How does a small protein grip a site that combines an open strand edge, a hydrophobic patch and a rim of acidic side chains? Each calls for different chemistry, and the binder must hold all three kinds in register. This is the problem posed by the HupH hydrogenase expression protein C-terminal domain-containing protein from Acidihalobacter.

Target sequence: MPLEDISVKVVHAPPPAGTTPNVRALQSEIATHLEALLQRGETNTIDLRSLPLLPGEREALCAALGRGEISARFDALGEAEIYETGFPGVWWTTLRAESGEVVAELIDIALQPPLLASHPVDVADGLARLRQDLADDENPPETAREDA

Starting minibinder, 63 residues: SRLERRLRLMFTMERNAIPLARRLAREAGRPIRFPFEVSLRDARGETITLTVDAEAGPDDDRQ

In silico complex, binder last:
Amino acid sequence: MPLEDISVKVVHAPPPAGTTPNVRALQSEIATHLEALLQRGETNTIDLRSLPLLPGEREALCAALGRGEISARFDALGEAEIYETGFPGVWWTTLRAESGEVVAELIDIALQPPLLASHPVDVADGLARLRQDLADDENPPETAREDA
Amino acid sequence: SRLERRLRLMFTMERNAIPLARRLAREAGRPIRFPFEVSLRDARGETITLTVDAEAGPDDDRQ
């Protein structure tokens, strides 16, 4: 049996059955982020694909966080799934390309999923529209008054 | 109540589907269909599901 085949057996090891130091560190980070959310309203995001997780650690973290009551999905330009974990304020988001390939996997610590929250650019646009509406009520557009 | 807080959250998520559809259409540069579903599942396994089947175009964000 080639030596390369022996070293590959380590790659095929079954996933860890429980938490590891990395998983516990992520759980501790999530707790810190939940405290920030409660105390200061701060949101945070952990990008799971950017982390150097060992085989099986993603699955172990997923199991440790569990599932809560609320989930959402949509399928536009690829599938997106967002679910509340067993810890309110901790959301697991998976984004897939139309090919089915995962392109993002995030843990969001927020009161609601940030993907579904109002975006500041959209808020700014709405504020401008509201201000225009208020100005029009006080000084109606010239064409509207001339048509009366 | 706890149930009222949970329902308010899911309704907020459902209302936000329209702005999300508009952002996706803008990014895609073309009209899109946006089937969206949000679900609440309680401890007994009973579910409440809200659906939106939105359409958005890349120019809809000018409203």
């Amino acid at each position: 049996m080639p030596l390369e085949d022996i070293s590959v057996k380590v790659v095929h090891a079954p996933p860890p059955a429980g938490t590891t130091p990395n998983v516990r560190a992520l759980q501790s980070e999530i707790a810190t982020h939940l405290e920030a959310l409660l105390q200061r309203g701060e949101t945070n995001t952990i990008d799971l694909r950017s982390l150097p997780l060992l085989p099986g650690e993603r699955e172990a973290l997923c199991a440790a966080l569990g599932r809560g009551e609320i989930s959402a999905r949509f399928d536009a330009l690829g599938e997106a799934e967002i679910y509340e974990t067993g810890f309110p304020g901790v959301w697991w988001t998976t984004l897939r390309a139309e090919s089915g390939e995962v392109v993002a996997e995030l843990i969001d610590i927020a009161l609601q999923p940030p993907l579904l929250a109002s975006h500041p650019v959209d808020v700014a646009d709405g504020l401008a529209r509201l201000r225009q509406d208020l100005a029009d009520d006080e000084n109606p557009p010239e064409t509207a008054r001339e048509d009366a | 109540s706890r149930l009222e807080r949970r329902l308010r959250l899911m309704f907020t998520m459902e209302r936000n589907a329209i702005p999300l559809a508009r952002r996706l259409a803008r990014e895609a540069g073309r009209p899109i269909r946006f089937p969206f579903e949000v679900s609440l599942r309680d401890a007994r396994g009973e579910t409440i599901t809200l659906t939106v089947d939105a359409e958005a175009g890349p120019d809809d964000d000018r409203q």

All structures and outcomes here are computed rather than measured, and each change in binding reflects how a prediction rates that mutant's interface.

In the starting model, the binder's Pro35, Glu37, Ser39 and Arg41 pair through their backbones with the target's Asp75, Arg73, Ser71 and Glu69. The binder's helix lays Leu9, Met13, Leu20 and Leu24 across the hydrophobic patch, flanked by arginines that reach target carboxylates. Each mutant is built on the best design so far, called the reference, and judged against it.

## Mutant 1: T12S/L24I

Does T12S/L24I favour binding or disfavour it?

Result: It strongly disfavours predicted binding. In the reference helix, Thr12 only grazes the target's Gln112, while Leu24 rests on the target's Phe74. Serine removes a methyl group, and isoleucine moves a branch toward the backbone. The mutant cannot be placed reliably on the target, and this pair alone cannot show which substitution matters.

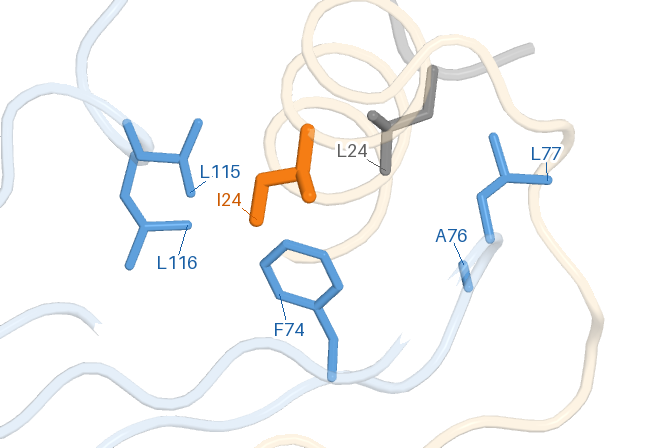
L24I overlaid on the reference pose near target Phe74 and Leu77, with the old side chain gray, the new one orange and target residues blue. Each close-up shows one of several predicted models, with close polar atoms joined by dashes; the text follows the consensus of the predictions, so the two can differ.

## Mutant 2: L9F/A28V

Is it correct to say that L9F/A28V outperforms the reference?

Result: No; it is predicted to underperform badly. The binder's Leu9 nestles among target Ile70, Trp91 and Gln112, and Ala28, farther along the helix, meets target Leu77. Both substitutions add bulk, so crowding is plausible, but no dependable bound structure emerges to confirm it.

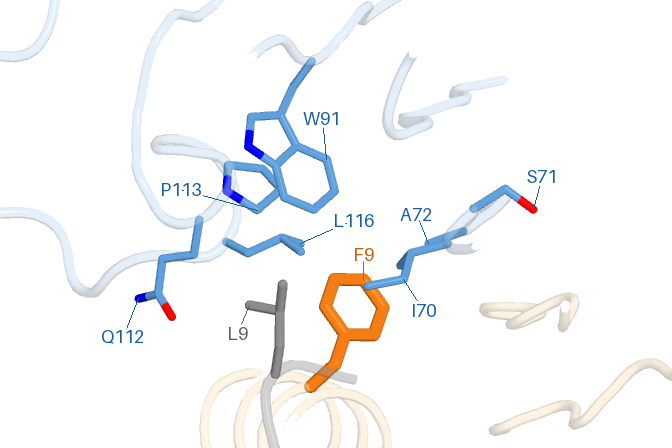
L9F among target Ile70, Trp91 and Gln112.

## Mutant 3: E37R

Is E37R harmful or helpful to the complex?

Result: Very harmful, in the prediction. The binder's Glu37 pairs backbone to backbone with target Arg73. Arginine could in principle keep that bond, yet the mutant finds no convincing pose. A likely reason is that the charge reversal puts two positive side chains next to each other across the paired strands.

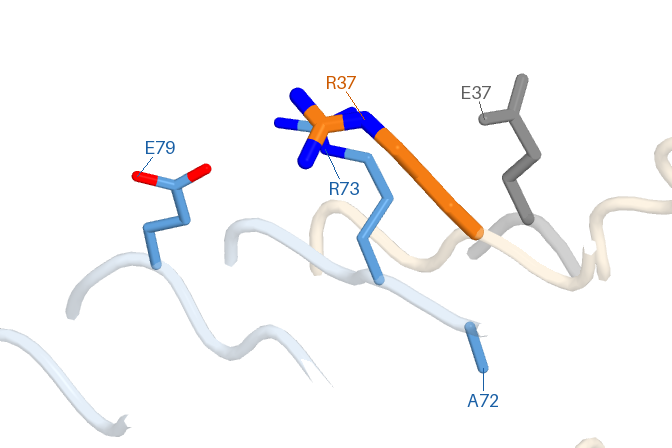
E37R beside target Arg73, overlaid on the reference pose.

## Mutant 4: R23Y

How would you describe the impact of R23Y on binding?

Result: Strongly negative, as modelled. From the binder's helix, Arg23 forms a salt bridge with target Asp122, hydrogen-bonds to the backbone of Leu115 and leans on His119. Tyrosine cannot supply the charge, which may be why the binder's placement becomes uncertain.

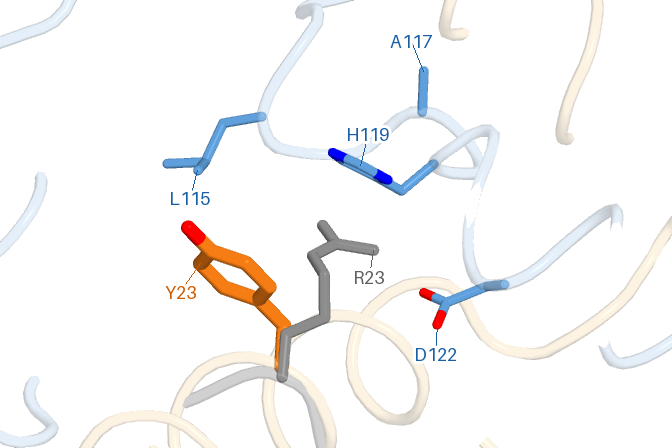
R23Y near target Leu115, His119 and Asp122, overlaid on the reference pose.

## Mutant 5: R30I

Does R30I favour binding or disfavour it?

Result: It disfavours computed binding by a wide margin. Arg30 lies in a binder loop and merely brushes target Leu77. Isoleucine might seem a natural neighbour for leucine, but the mutant has no reliable pose. So faint a contact does not explain so large a loss.

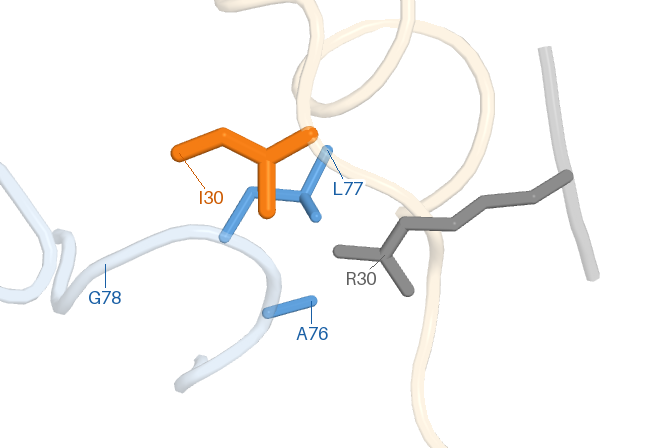
R30I near target Leu77, overlaid on the reference pose.

## Mutant 6: N16E/A28G

Can we say that N16E/A28G outperforms the reference?

Result: No; its predicted binding falls far short. The binder's Asn16 lies against target Leu116 and hydrogen-bonds to its backbone, while Ala28 touches target Leu77. Glutamate replaces a neutral amide with a charge, and glycine removes a methyl group and may loosen the helix. Either could account for the absence of a well-defined complex.

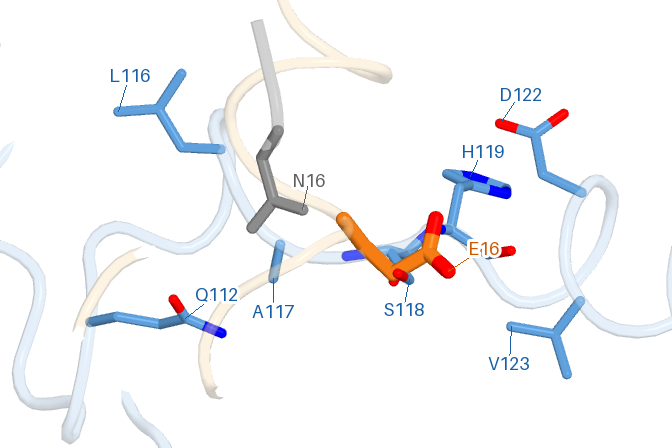
N16E near target Leu116 and Ser118, overlaid on the reference pose.

## Mutant 7: R23M

Does R23M harm the complex or help it?

Result: It harms the modelled complex severely. Methionine keeps a long, flexible chain at binder position 23, but cannot reproduce arginine's polar bonds to target Asp122 and Leu115. As with tyrosine, no trustworthy pose appears, suggesting that this position needs the charged tip as well as the bulk.

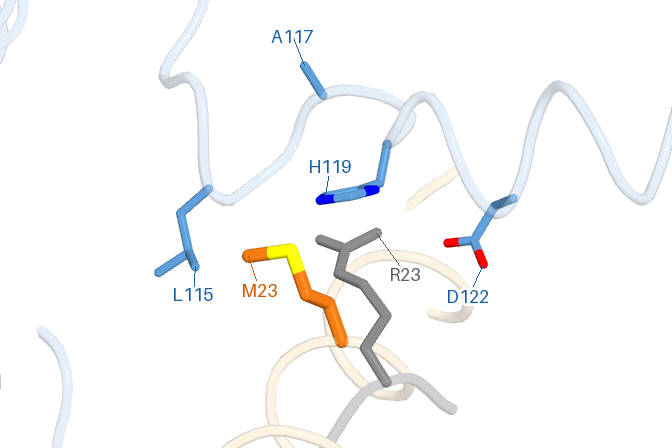
R23M near target His119 and Asp122, overlaid on the reference pose.

## Mutant 8: R6K/F36Y

What impact would you expect R6K/F36Y to have on binding?

Result: A large negative one, by prediction. The binder's Arg6 bridges target Glu69 and Glu84, and its Phe36 sits among target Ala72, Phe74 and Leu116. Lysine may span two carboxylates less well, while tyrosine brings a hydroxyl into nonpolar surroundings. The mutant's pose is unresolved, and either change could be responsible.

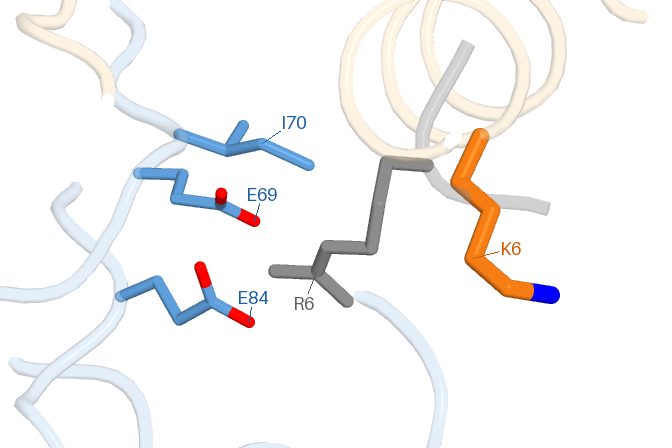
R6K near target Glu69 and Glu84, overlaid on the reference pose.

## Mutant 9: L7I/T12S

Does L7I/T12S work for binding or against it?

Result: Heavily against it, the prediction says. The binder's Leu7 makes no lasting contact with the target, and Thr12 only skims target Gln112, yet the mutant cannot be positioned with confidence. The contacts offer no explanation for these two helix positions.

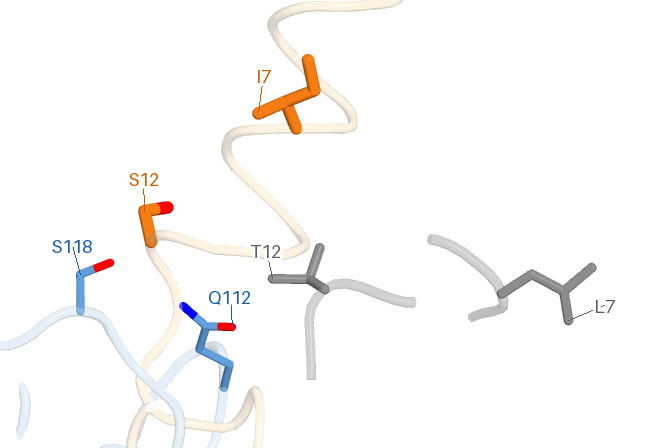
L7I/T12S with target Gln112 and Ser118, overlaid on the reference pose.

## Mutant 10: L24I

Is it correct to say that L24I alone outperforms the reference?

Result: No; it is predicted to do far worse. With Leu24 the binder's helix meets target Phe74, whereas with its isomer no clear complex forms in the model. Branching near the backbone may spoil that fit or weaken the helix. L24I is thus enough to explain the first mutant, although that does not clear T12S.

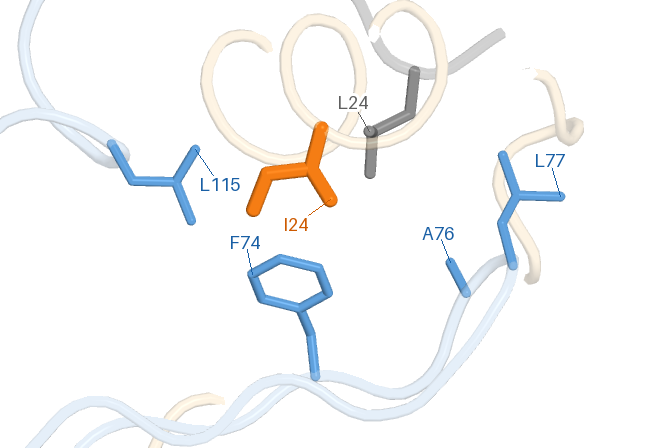
L24I near target Phe74 and Leu115, overlaid on the reference pose.

## Mutant 11: N16G/D42E

Is N16G/D42E harmful or helpful to the complex?

Result: Helpful, as modelled, and this mutant becomes the reference. The binder's Gly16 gives up asparagine's hydrogen bond and now scarcely meets target Leu116. On the strand, Glu42 loses the faint contact that aspartate had with target Glu69, while neighbouring Arg41 gains a hydrogen bond to the backbone of target Gly68. Perhaps the binder settles a little differently, but neither substitution can be credited alone.

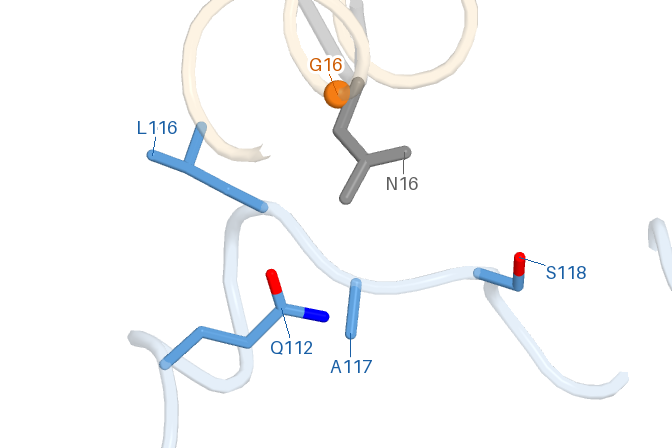
N16G beside target Leu116 and Ala117.

## Mutant 12: S39T/R41I

How would you describe the impact of S39T/R41I?

Result: Sharply negative for predicted binding. The binder's Ser39 and Arg41 pair with target Ser71 and Glu69, and Arg41 also bonds to Gly68. Isoleucine removes a possible repulsion from target Arg67, yet no dependable pose remains. Losing arginine's polar reach may cost more than that relief gains, though threonine's share is unknown.

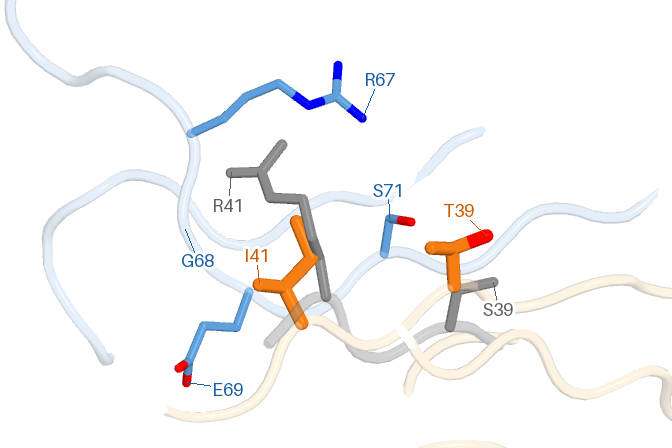
S39T/R41I along target Arg67, Gly68, Glu69 and Ser71, overlaid on the reference pose.

## Mutant 13: E37R/S39T

Does E37R/S39T favour binding or disfavour it?

Result: It greatly disfavours modelled binding. These binder strand positions pair with target Arg73 and Ser71 in the reference, but the mutant's placement is uncertain. E37R has already failed alone, so repulsion from Arg73 is the simplest reading, and we learn little about threonine.

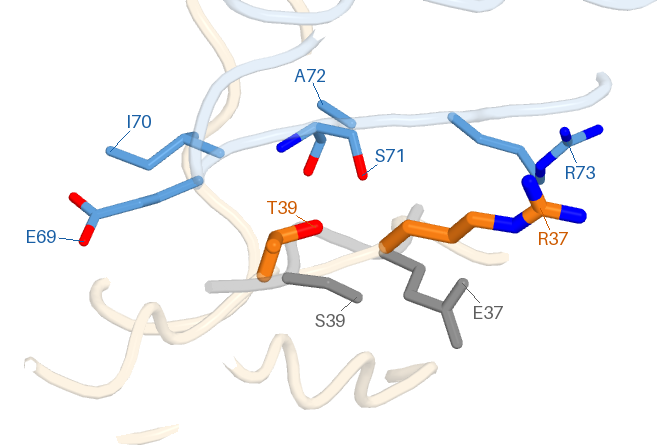
E37R/S39T opposite target Arg73 and Ser71, overlaid on the reference pose.

## Mutant 14: R2Y/R41I

Would you say that R2Y/R41I outperforms the reference?

Result: No; it is expected to bind much less well. Both binder arginines engage target Glu69, Arg2 through a salt bridge from the helix and Arg41 through the strand backbone. Removing two positive charges near this acidic residue may be why no firm pose emerges, but their contributions cannot be separated.

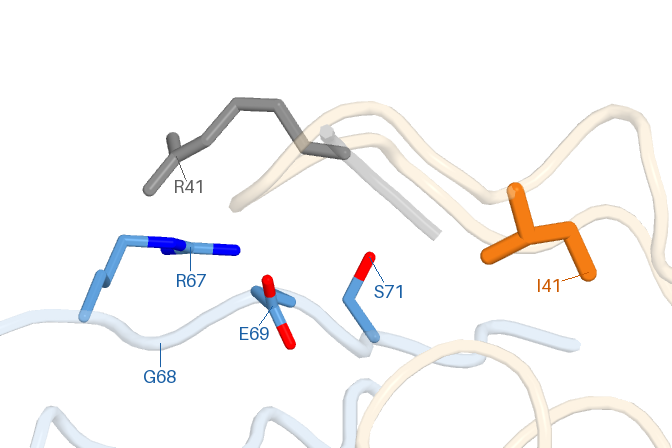
R41I near target Arg67, Gly68 and Glu69, overlaid on the reference pose.

## Mutant 15: R6K/F36Y

With N16G/D42E now in place, is R6K/F36Y harmful or helpful?

Result: Again very harmful to the predicted complex. In the reference, the binder's Arg6 bridges target Glu69 and Glu84 and also lies against Ile70, while Phe36 keeps its nonpolar neighbours. The mutant once more lacks a credible pose, so the improved background does not rescue these seemingly conservative substitutions.

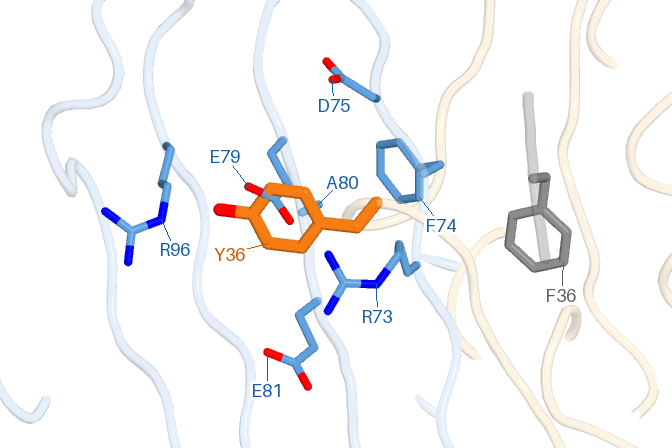
F36Y near target Arg73, Phe74 and Asp75, overlaid on the reference pose.

## Mutant 16: P19R/S39T

How would you describe the impact of P19R/S39T on binding?

Result: Positive, by prediction, and both substitutions join the reference. The binder's Pro19 has no steady target contact, whereas Arg19 hydrogen-bonds to the backbone of target Leu116 and rests on Ser118. Replacing proline may also regularise the helix. Thr39 keeps the backbone pairing with target Ser71.

Elsewhere, the binder's Phe34 gains contact with target Asp75, while Ala28 parts from target Leu77 and Arg41 loses its bond to target Gly68. Position 19 is the tempting explanation, but no mutant isolates it.

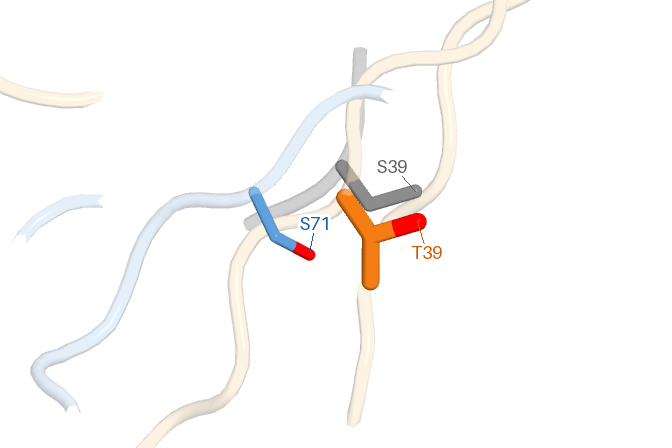
S39T opposite target Ser71.

## Mutant 17: R19L/F36Y

Does R19L/F36Y favour binding or disfavour it?

Result: It strongly disfavours computed binding. Leucine's side chain cannot make the hydrogen bond that binder Arg19 offers target Leu116, and Tyr36 adds a hydroxyl where the reference meets target Ala72, Phe74 and Leu116. The pose is undetermined. F36Y is a recurring suspect, but R19L may contribute too.

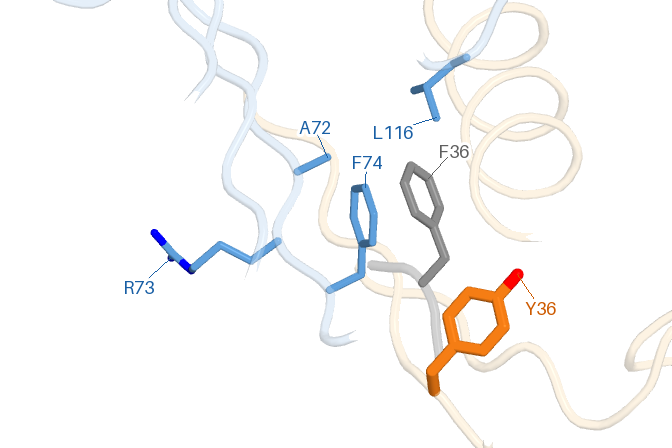
F36Y among target Ala72, Phe74 and Leu116, overlaid on the reference pose.

## Mutant 18: P35F

Is it correct to say that P35F outperforms the reference?

Result: Yes; it is predicted to bind better and becomes the new reference. By this stage the binder's Pro35 only grazes target Phe74. Phe35 lies against target Arg73 and restores the backbone bond to Asp75 seen in the starting design. Unlike proline, phenylalanine has a backbone NH and suits an extended strand, which probably helps the pairing.

The binder's helix also gains contacts with target Phe74 through Ala17, Ala21 and Leu24. In exchange, binder Met10 leaves target Ile70, and binder Phe34 leaves Asp75 and Ala76.

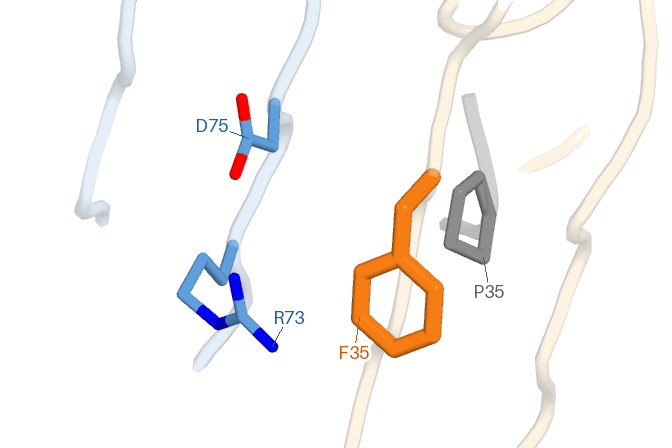
P35F beside target Arg73 and Asp75.

## Mutant 19: G16M/F36Y

Is G16M/F36Y harmful or helpful to the complex?

Result: Very harmful, as modelled. The binder's Met16 reaches target Gln112, Leu116 and Ala117, where glycine hardly makes contact. However, Tyr36 keeps only target Ala72 and Phe74, losing Arg73 and Leu116, and binder Leu20 loses target Leu115. Either the added bulk or the hydroxyl may disturb the central packing, so new contacts at one position need not improve the whole.

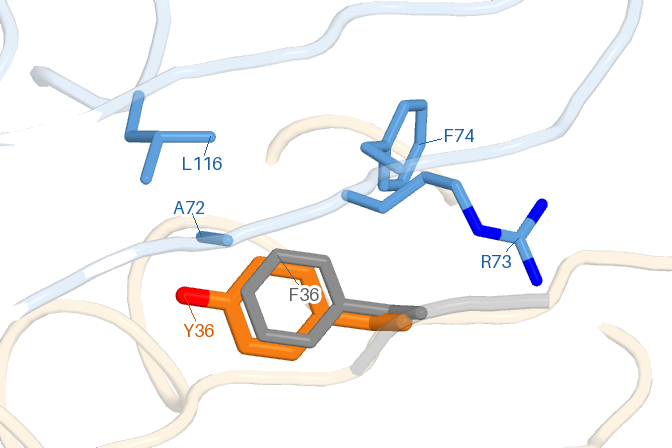
F36Y with target Ala72, Arg73, Phe74 and Leu116.

## What does this target want?

The best design is mutant 18, which carries N16G/P19R/P35F/S39T/D42E and is predicted to bind far better than the start, with a confidently modelled interface.

Final sequence: SRLERRLRLMFTMERGAIRLARRLAREAGRPIRFFFEVTLREARGETITLTVDAEAGPDDDRQ

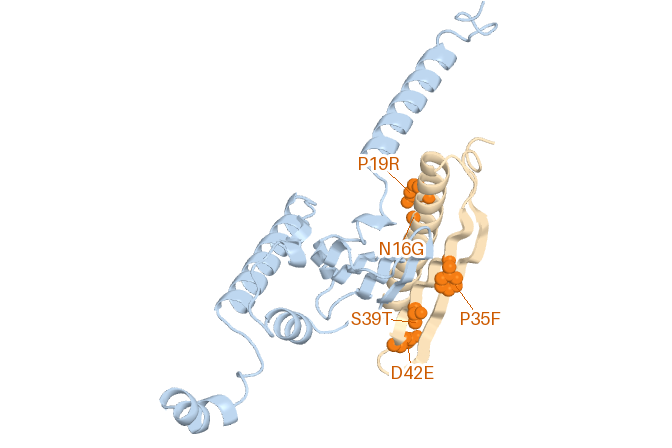
The final complex, with the target pale blue, the binder pale orange and side chains that differ from the start as orange spheres.

The predictions favour a binder strand whose positions 35, 37, 39 and 41 pair with the target's backbone. Phenylalanine serves better than proline at 35, and glutamate far better than arginine at 37, opposite target Arg73.

They also favour a closely fitted nonpolar centre. Binder Leu9 and Met13 cover target Ile70 and Trp91, while binder Ala17, Leu20, Ala21, Leu24, Phe34 and Phe36 surround target Phe74. At the rim, binder arginines meet target acids: Arg2 with Glu69, Arg6 with Glu69 and Glu84, and Arg23 with Asp122. Gly16, Arg19, Thr39 and Glu42 arrive in pairs, so their individual value remains open.

The clearest things to avoid, each tested alone, are tyrosine or methionine at 23, isoleucine at 24, arginine at 37 and, for reasons the contacts do not show, isoleucine at 30. Tyrosine at 36 is never tested alone, but every mutant carrying it fares far worse, so the predictions favour keeping phenylalanine there.